Designing a minibinder against a Bacillales CxxH/CxxC protein

The target was a CxxH/CxxC protein of the BA_5709 family, from Bacillales.

Target sequence: MAWMLCKCGETLSTVQVPNEIELYVYTDFEMDEINAMEINDPLDIPDPERDVWRCPHCERIHVFDGDKVIKTYVLEEDEEEENGEK

Starting binder: GYVLGELFQEKVKKNGKTILEYRMIFVYIDDNGNKFILEISDEIEIDGLSKSEIKKKAKENALEIIEKYAKKYVDDKVLDKFKLMLKRFLKKLN

Backbone model:
């Protein structure tokens, strides 16, 4: 999927390299496999199992299985702001 | 600069064979707005091939073209961006 509509109304697109949307997120097990590899070229780096996109507007994190968003994480509400001393 | 990319693909039946047709489009746009466009197309007979074998064939064809032709027009940083885009295309191949 080259684009999606985020719930905040922002259109997210990964048709560009680099972009501010796509994150490369590896499990520790995936990293263990990568560290054991001989990597000579960007193409040698395996992709993570799941695509993960970050909305630069609302900071939602969308997790994909193939072309389908299966999970969306929402930025937690901040605790009430404390008044700082001058 | 940056690279824009788009993948088109289709499985068709020809004479009892299943053929994967694909077209990969890469557009590099430098900081001054100058464009370099690379288009890579191929057909792969996929009967009896695993997804891994299909991706390997597409990777080898595309990488050869990137290394032989794009290298004449863009520097190594841009070639790396083309390769990253290629990785995304290969992940999406059916």
């Amino acid at each position: 999927m080259a684009w999606m509509l985020c719930k905040c109304g922002e259109t997210l697109s990964t048709v560009q390299v680099p972009n501010e949307i796509e994150l490369y997120v590896y499990t520790d097990f995936e990293m263990d496999e990568i560290n054991a590899m001989e990597i000579n070229d960007p193409l040698d780096i395996p992709d993570p199992e799941r695509d993960v996109w970050r909305c630069p507007h609302c900071e939602r994190i969308h997790v994909f299985d193939g072309d389908k968003v299966i999970k969306t994480y929402v930025l937690e509400e901040d605790e009430e702001e404390e008044n700082g001393e001058k | 600069g940056y690279v824009l990319g788009e993948l088109f693909q289709e499985k068709v039946k020809k004479n009892g064979k299943t053929i994967l047709e694909y077209r990969m489009i890469f557009v590099y746009i430098d900081d001054n707005g100058n464009k370099f466009i690379l288009e890579i197309s191929d057909e792969i007979e996929i009967d009896g091939l695993s997804k891994s074998e299909i991706k390997k064939k597409a990777k080898e064809n595309a990488l050869e073209i990137i290394e032989k032709y794009a290298k004449k027009y863009v520097d190594d940083k841009v070639l790396d961006k083309f390769k990253l885009m290629l990785k995304r295309f290969l992940k999406k191949l059916n």

All structures and binding effects described here came from computation, not from measurement.

1. K81E improved predicted binding. Binder K81, in helix 2, had rested against target V17 and P18, whereas the glutamate made no lasting contact. The pose shifted and the binder's strand 1 slid by two residues: G5 and L7 took over from V3 and G5 in forming backbone hydrogen bonds with target V17 and V15. The gain may have come from this new pairing. The variant became the template, the design on which further mutations were made.

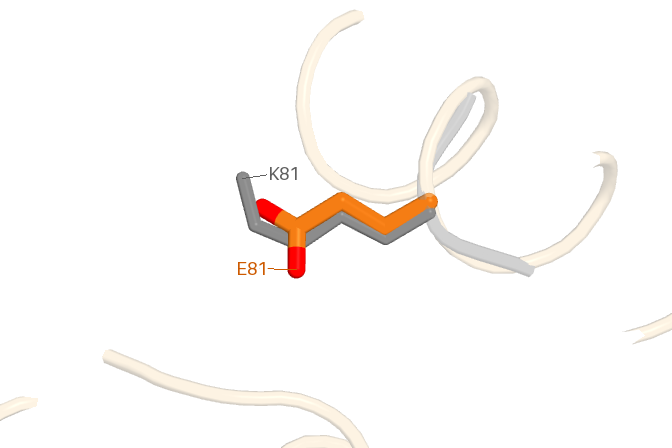
K81E, with the old binder laid onto the new pose, the old side chain gray and the new one orange; target residues, blue in close-ups, are too distant to appear here. The close-ups each come from a single predicted structure, whose polar contacts are dashed; the description keeps to bonds found in a majority of the models.

2. K87R gave a predicted gain. The binder's lysine in helix 2 had touched target L43 and I45, hydrogen-bonded to the I45 backbone and formed a salt bridge with D47. Arginine gave up L43 but added hydrogen bonds to target Y26 and the P46 backbone, probably because its broad guanidinium group can serve several acceptors at once. It was kept.

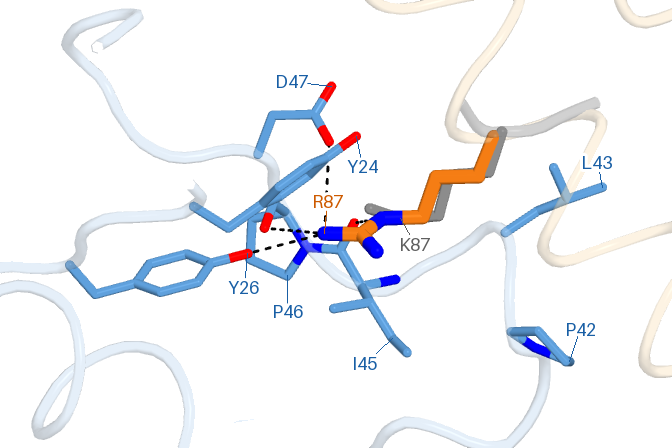
K87R among target Y24, Y26, P42, L43, I45, P46 and D47.

3. K91P ranked far worse than the template. Binder K91 had formed salt bridges with target E22 and D51 while lying against Y24 and D47. The variant could not be placed reliably on the target. Proline removes the charge and tends to disrupt helices, and either effect could have mattered.

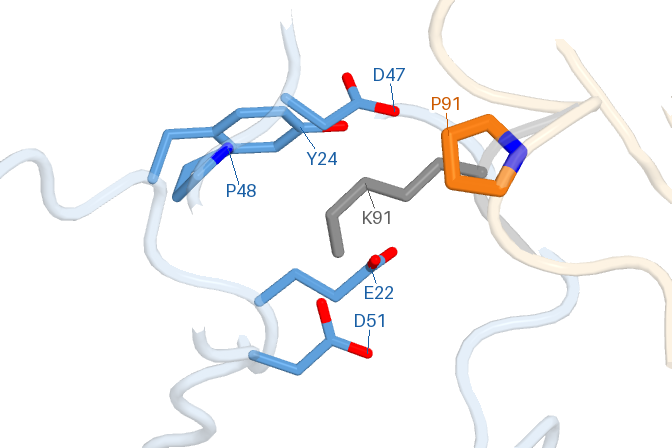
K91P laid onto the earlier pose, near target E22, Y24, D47, P48 and D51.

4. L86K caused a large predicted loss. Binder L86, in helix 2, had sat against target L43, and with lysine no dependable pose emerged. A charged group was presumably a poor partner for the target's leucine.

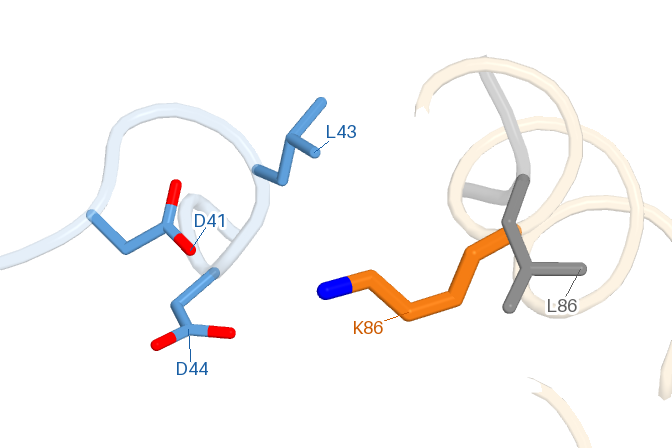
L86K beside target D41, L43 and D44.

5. K91I reduced predicted binding. Isoleucine still touched target Y24 but could not replace the lysine's salt bridges to E22 and D51. The pose shifted, with binder L90 meeting target L43 and binder L63 leaving it, among other exchanges. Since a residue more tolerable in a helix than proline also lost ground, the positive charge likely mattered. K91 stayed.

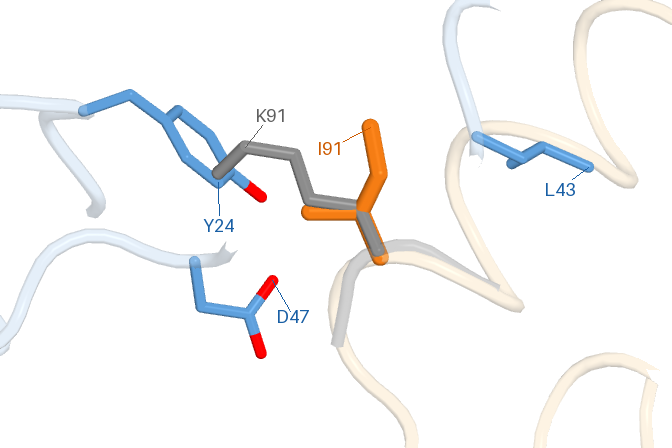
K91I near target Y24, L43 and D47, with the old binder laid onto the new pose.

6. L7W/F89M made a poorer predicted binder and was dropped. In the binder's strand 1, W7 preserved the backbone hydrogen bond to target V15. In helix 2, M89 only grazed target V17, where phenylalanine had packed. Binder R88 gained contact with target P18, while binder K92 stopped packing against target E22. Thinner coverage of V17 is a plausible cause, but the two mutations were not separated.

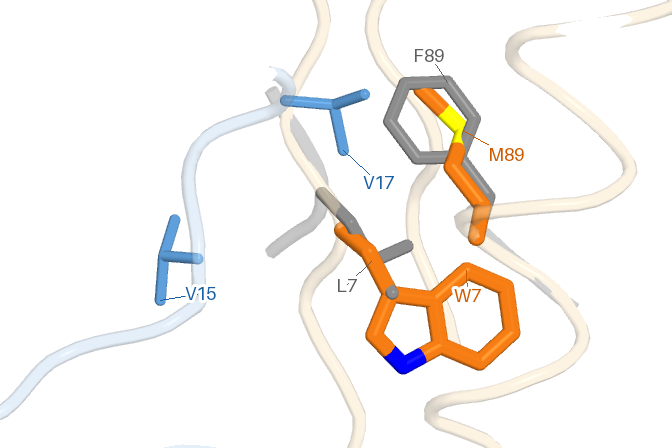
L7W/F89M with target V15 and V17.

7. With L7R, predicted affinity decreased sharply. Binder L7 had paired with target V15 through its backbone, and the variant yielded no trustworthy pose. Arginine can make the same backbone bond, so that contact alone does not explain the loss; perhaps its charge or length fitted badly beside the target loop.

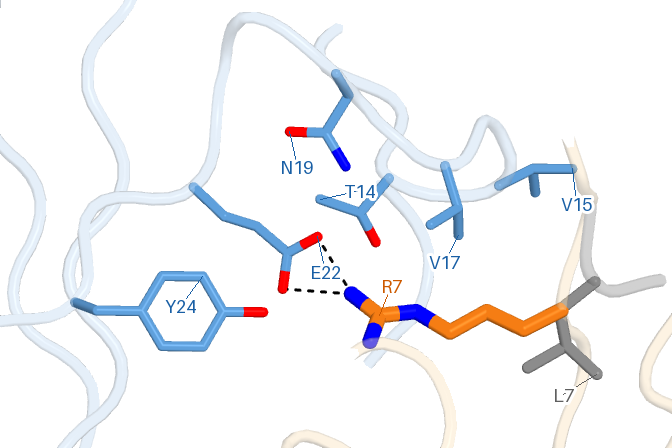
L7R with target T14, V15, V17, N19, E22 and Y24.

8. F8Y/L84F ranked better and became the template. Binder Y8 lay against target V15, just as phenylalanine had. In helix 2, F84 kept the leucine's contact with target P42 and also reached I45. The larger ring may have covered this hydrophobic patch more fully, although the tyrosine could have contributed too.

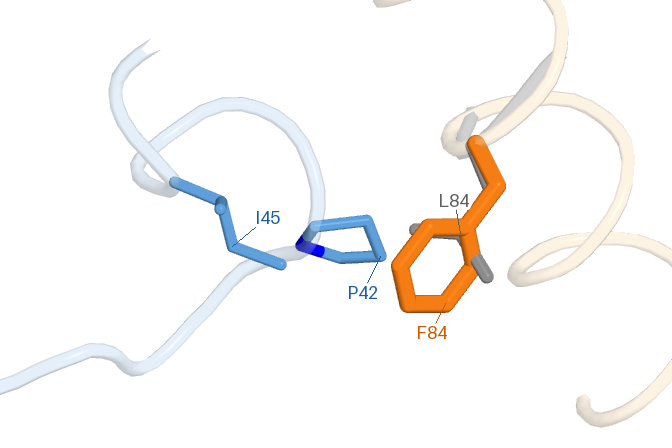
L84F against target P42 and I45.

9. G5A/K83I was a much poorer predicted binder. Binder A5 retained the backbone bond to target V17. Binder I83 touched target L43, giving up the lysine's salt bridge with D41 and its contact with P42. Salt bridges appeared from binder K55 and K59 to target D47 and D44, but binder F84 lost target I45. Crowding by the added methyl group, the missing charge, or both could have been responsible.

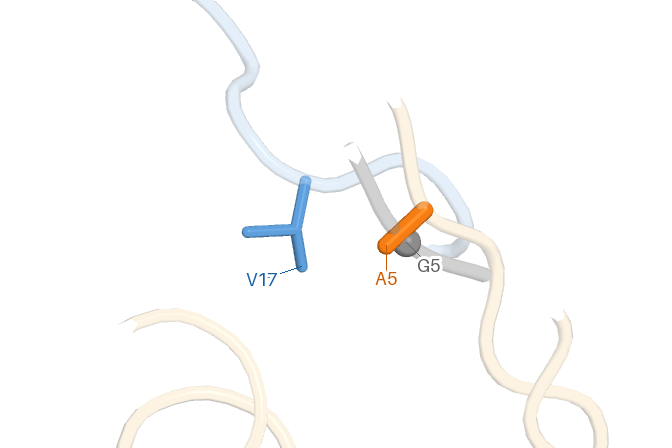
G5A next to target V17.

10. R88A increased predicted affinity and was carried forward. In the starting design, this helix 2 arginine had bonded to the backbone of target T14 and Q16 and formed a salt bridge with E22. In the current template it merely leaned on target V17, as alanine also did. A small, helix-favoring residue may have supplied that contact without the cost of confining a long, charged side chain.

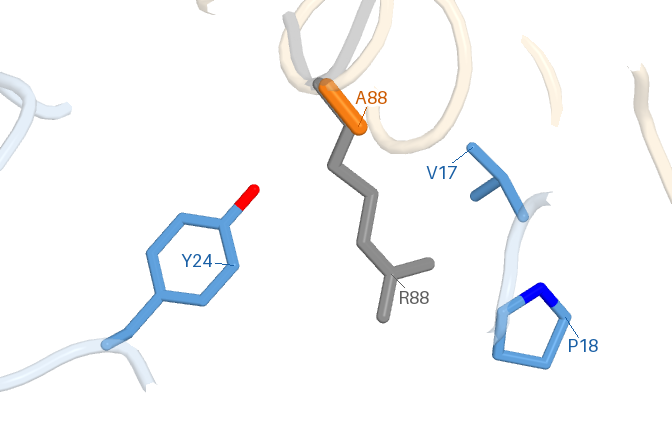
R88A near target V17, P18 and Y24.

11. E6W/D80H brought a predicted gain, and both mutations joined the template. Like the glutamate before it, binder W6 lay across target V15 and Q16. Binder H80 settled against target P42, which aspartate had hardly reached, and binder L4 regained contact with target Q16. Both rings offer more packing surface, which may have helped, though neither could be credited alone.

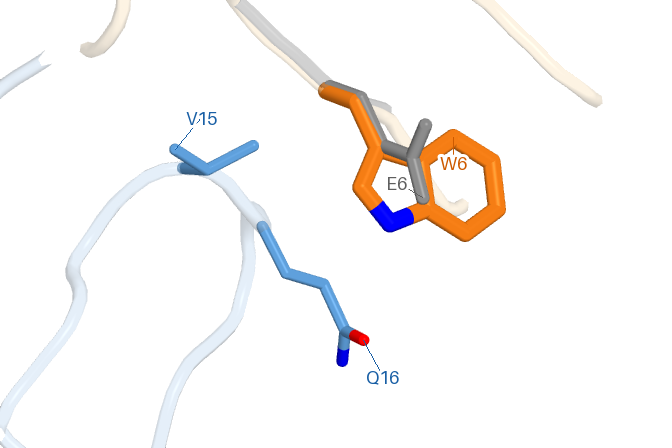
E6W alongside target V15 and Q16.

12. Y8E ranked worse. The binder's tyrosine had covered target V15, but glutamate found no stable partner. Packing was also lost between binder L4, W6 and K92 and target Q16, V15 and E22, respectively. An aromatic ring seemed to suit the nonpolar valine better than a carboxylate did.

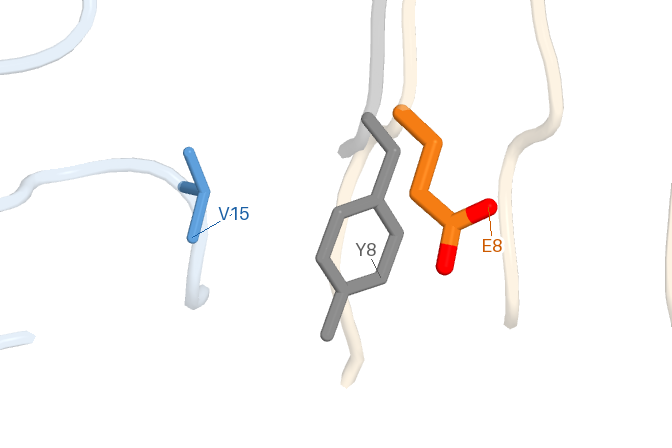
Y8E near target V15.

13. L7M/M85D greatly reduced predicted binding. Binder M7 kept the backbone bond to target V15, binder D85 still touched target V17, and binder K55 gained a salt bridge with target D47. These contacts do not account for the drop. Burying aspartate against valine could be costly, but an effect of L7M could not be excluded.

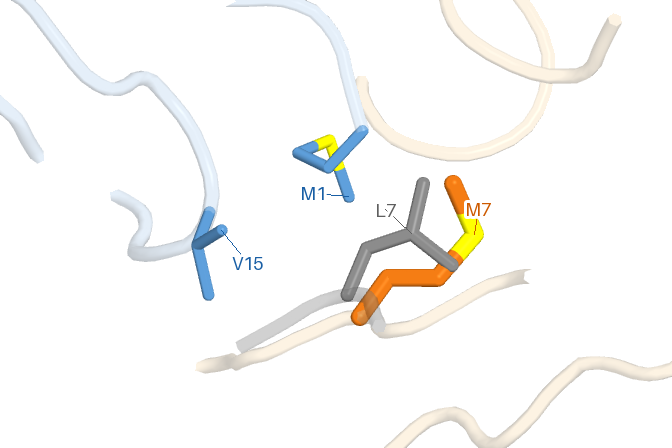
L7M with target M1 and V15.

14. W6L/Y8V led to a predicted loss. Binder L6 maintained the tryptophan's contacts with target V15 and Q16, while the short V8 no longer held target V15. Together with Y8E, this suggested that position 8 needed reach as well as nonpolar character, though shrinking position 6 may also have hurt.

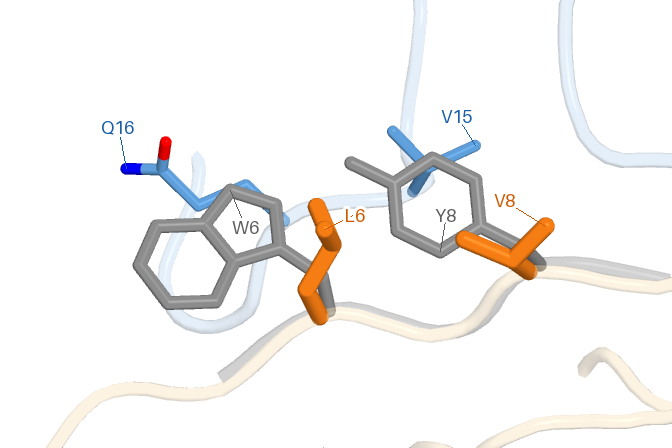
W6L/Y8V beside target V15 and Q16.

15. L86H/L90V ranked far worse. Binder L86 had packed against target L43, which binder L90 only brushed, and the variant had no convincing bound pose. As with L86K, a more polar residue at position 86 may have spoiled a hydrophobic contact. Valine, which favors helices less than leucine does, could have added to the damage.

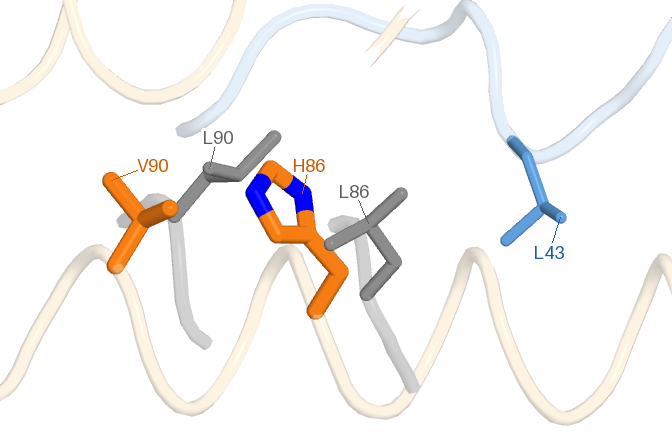
L86H/L90V with target L43.

16. M85L left predicted binding essentially unchanged, so the template kept its methionine. Either side chain rested on target V17. Binder K83 added packing with target D41 and L43, and binder K92 bonded to the target T14 backbone, while binder F84 lost target I45. Position 85 apparently tolerated another hydrophobic residue of similar size.

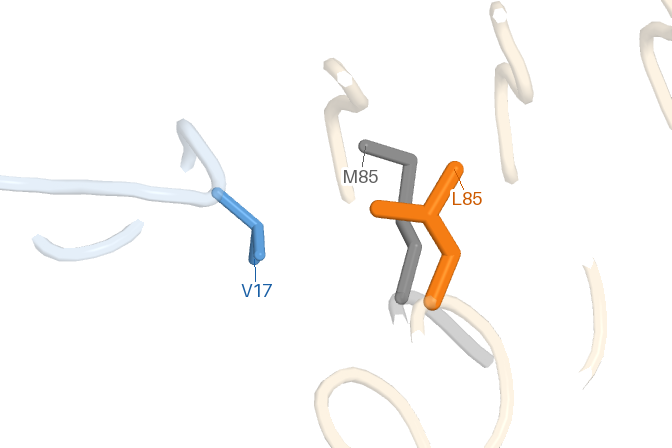
M85L against target V17.

The best design carried E6W/F8Y/D80H/K81E/L84F/K87R/R88A. It ranked far better than the starting binder, and its interface was predicted with confidence.

Final binder: GYVLGWLYQEKVKKNGKTILEYRMIFVYIDDNGNKFILEISDEIEIDGLSKSEIKKKAKENALEIIEKYAKKYVDDKVLHEFKFMLRAFLKKLN

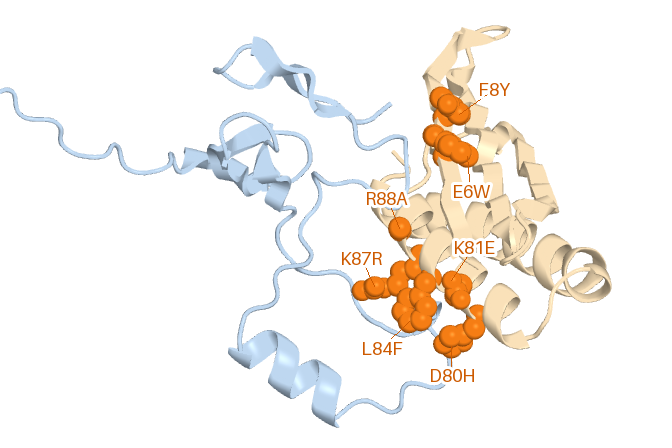
The whole final complex, with the target pale blue, the binder pale orange and the side chains changed from the start as orange spheres.

The predictions favored a binder that held two loop regions of this target. At target V15 to V17, binder G5 and L7 supplied backbone pairing, with aromatic residues preferred at positions 6 and 8. Helix 2 covered target V17 with nonpolar side chains: methionine or leucine at 85, a small alanine at 88 and phenylalanine at 89. Glutamate was preferred to lysine at binder position 81, despite making no steady contact.

At target P42, L43 and I45, the favored surface was largely hydrophobic, built from binder H80, F84 and L86, with K59 and L63 contributing from helix 1. Around it, positive side chains met the target's acidic ones: binder K83 with target D41, binder R87 with target D47 (as well as Y26 and nearby backbone), binder K91 with target E22 and D51, and binder K92 with target E22.

The predictions argued against arginine at binder position 7, glutamate at 8, lysine at 86, and replacing K91 with proline or isoleucine. Less certainly, because they appeared only in paired mutations, they also disfavored enlarging G5, removing the charge at 83 and placing an acid at 85.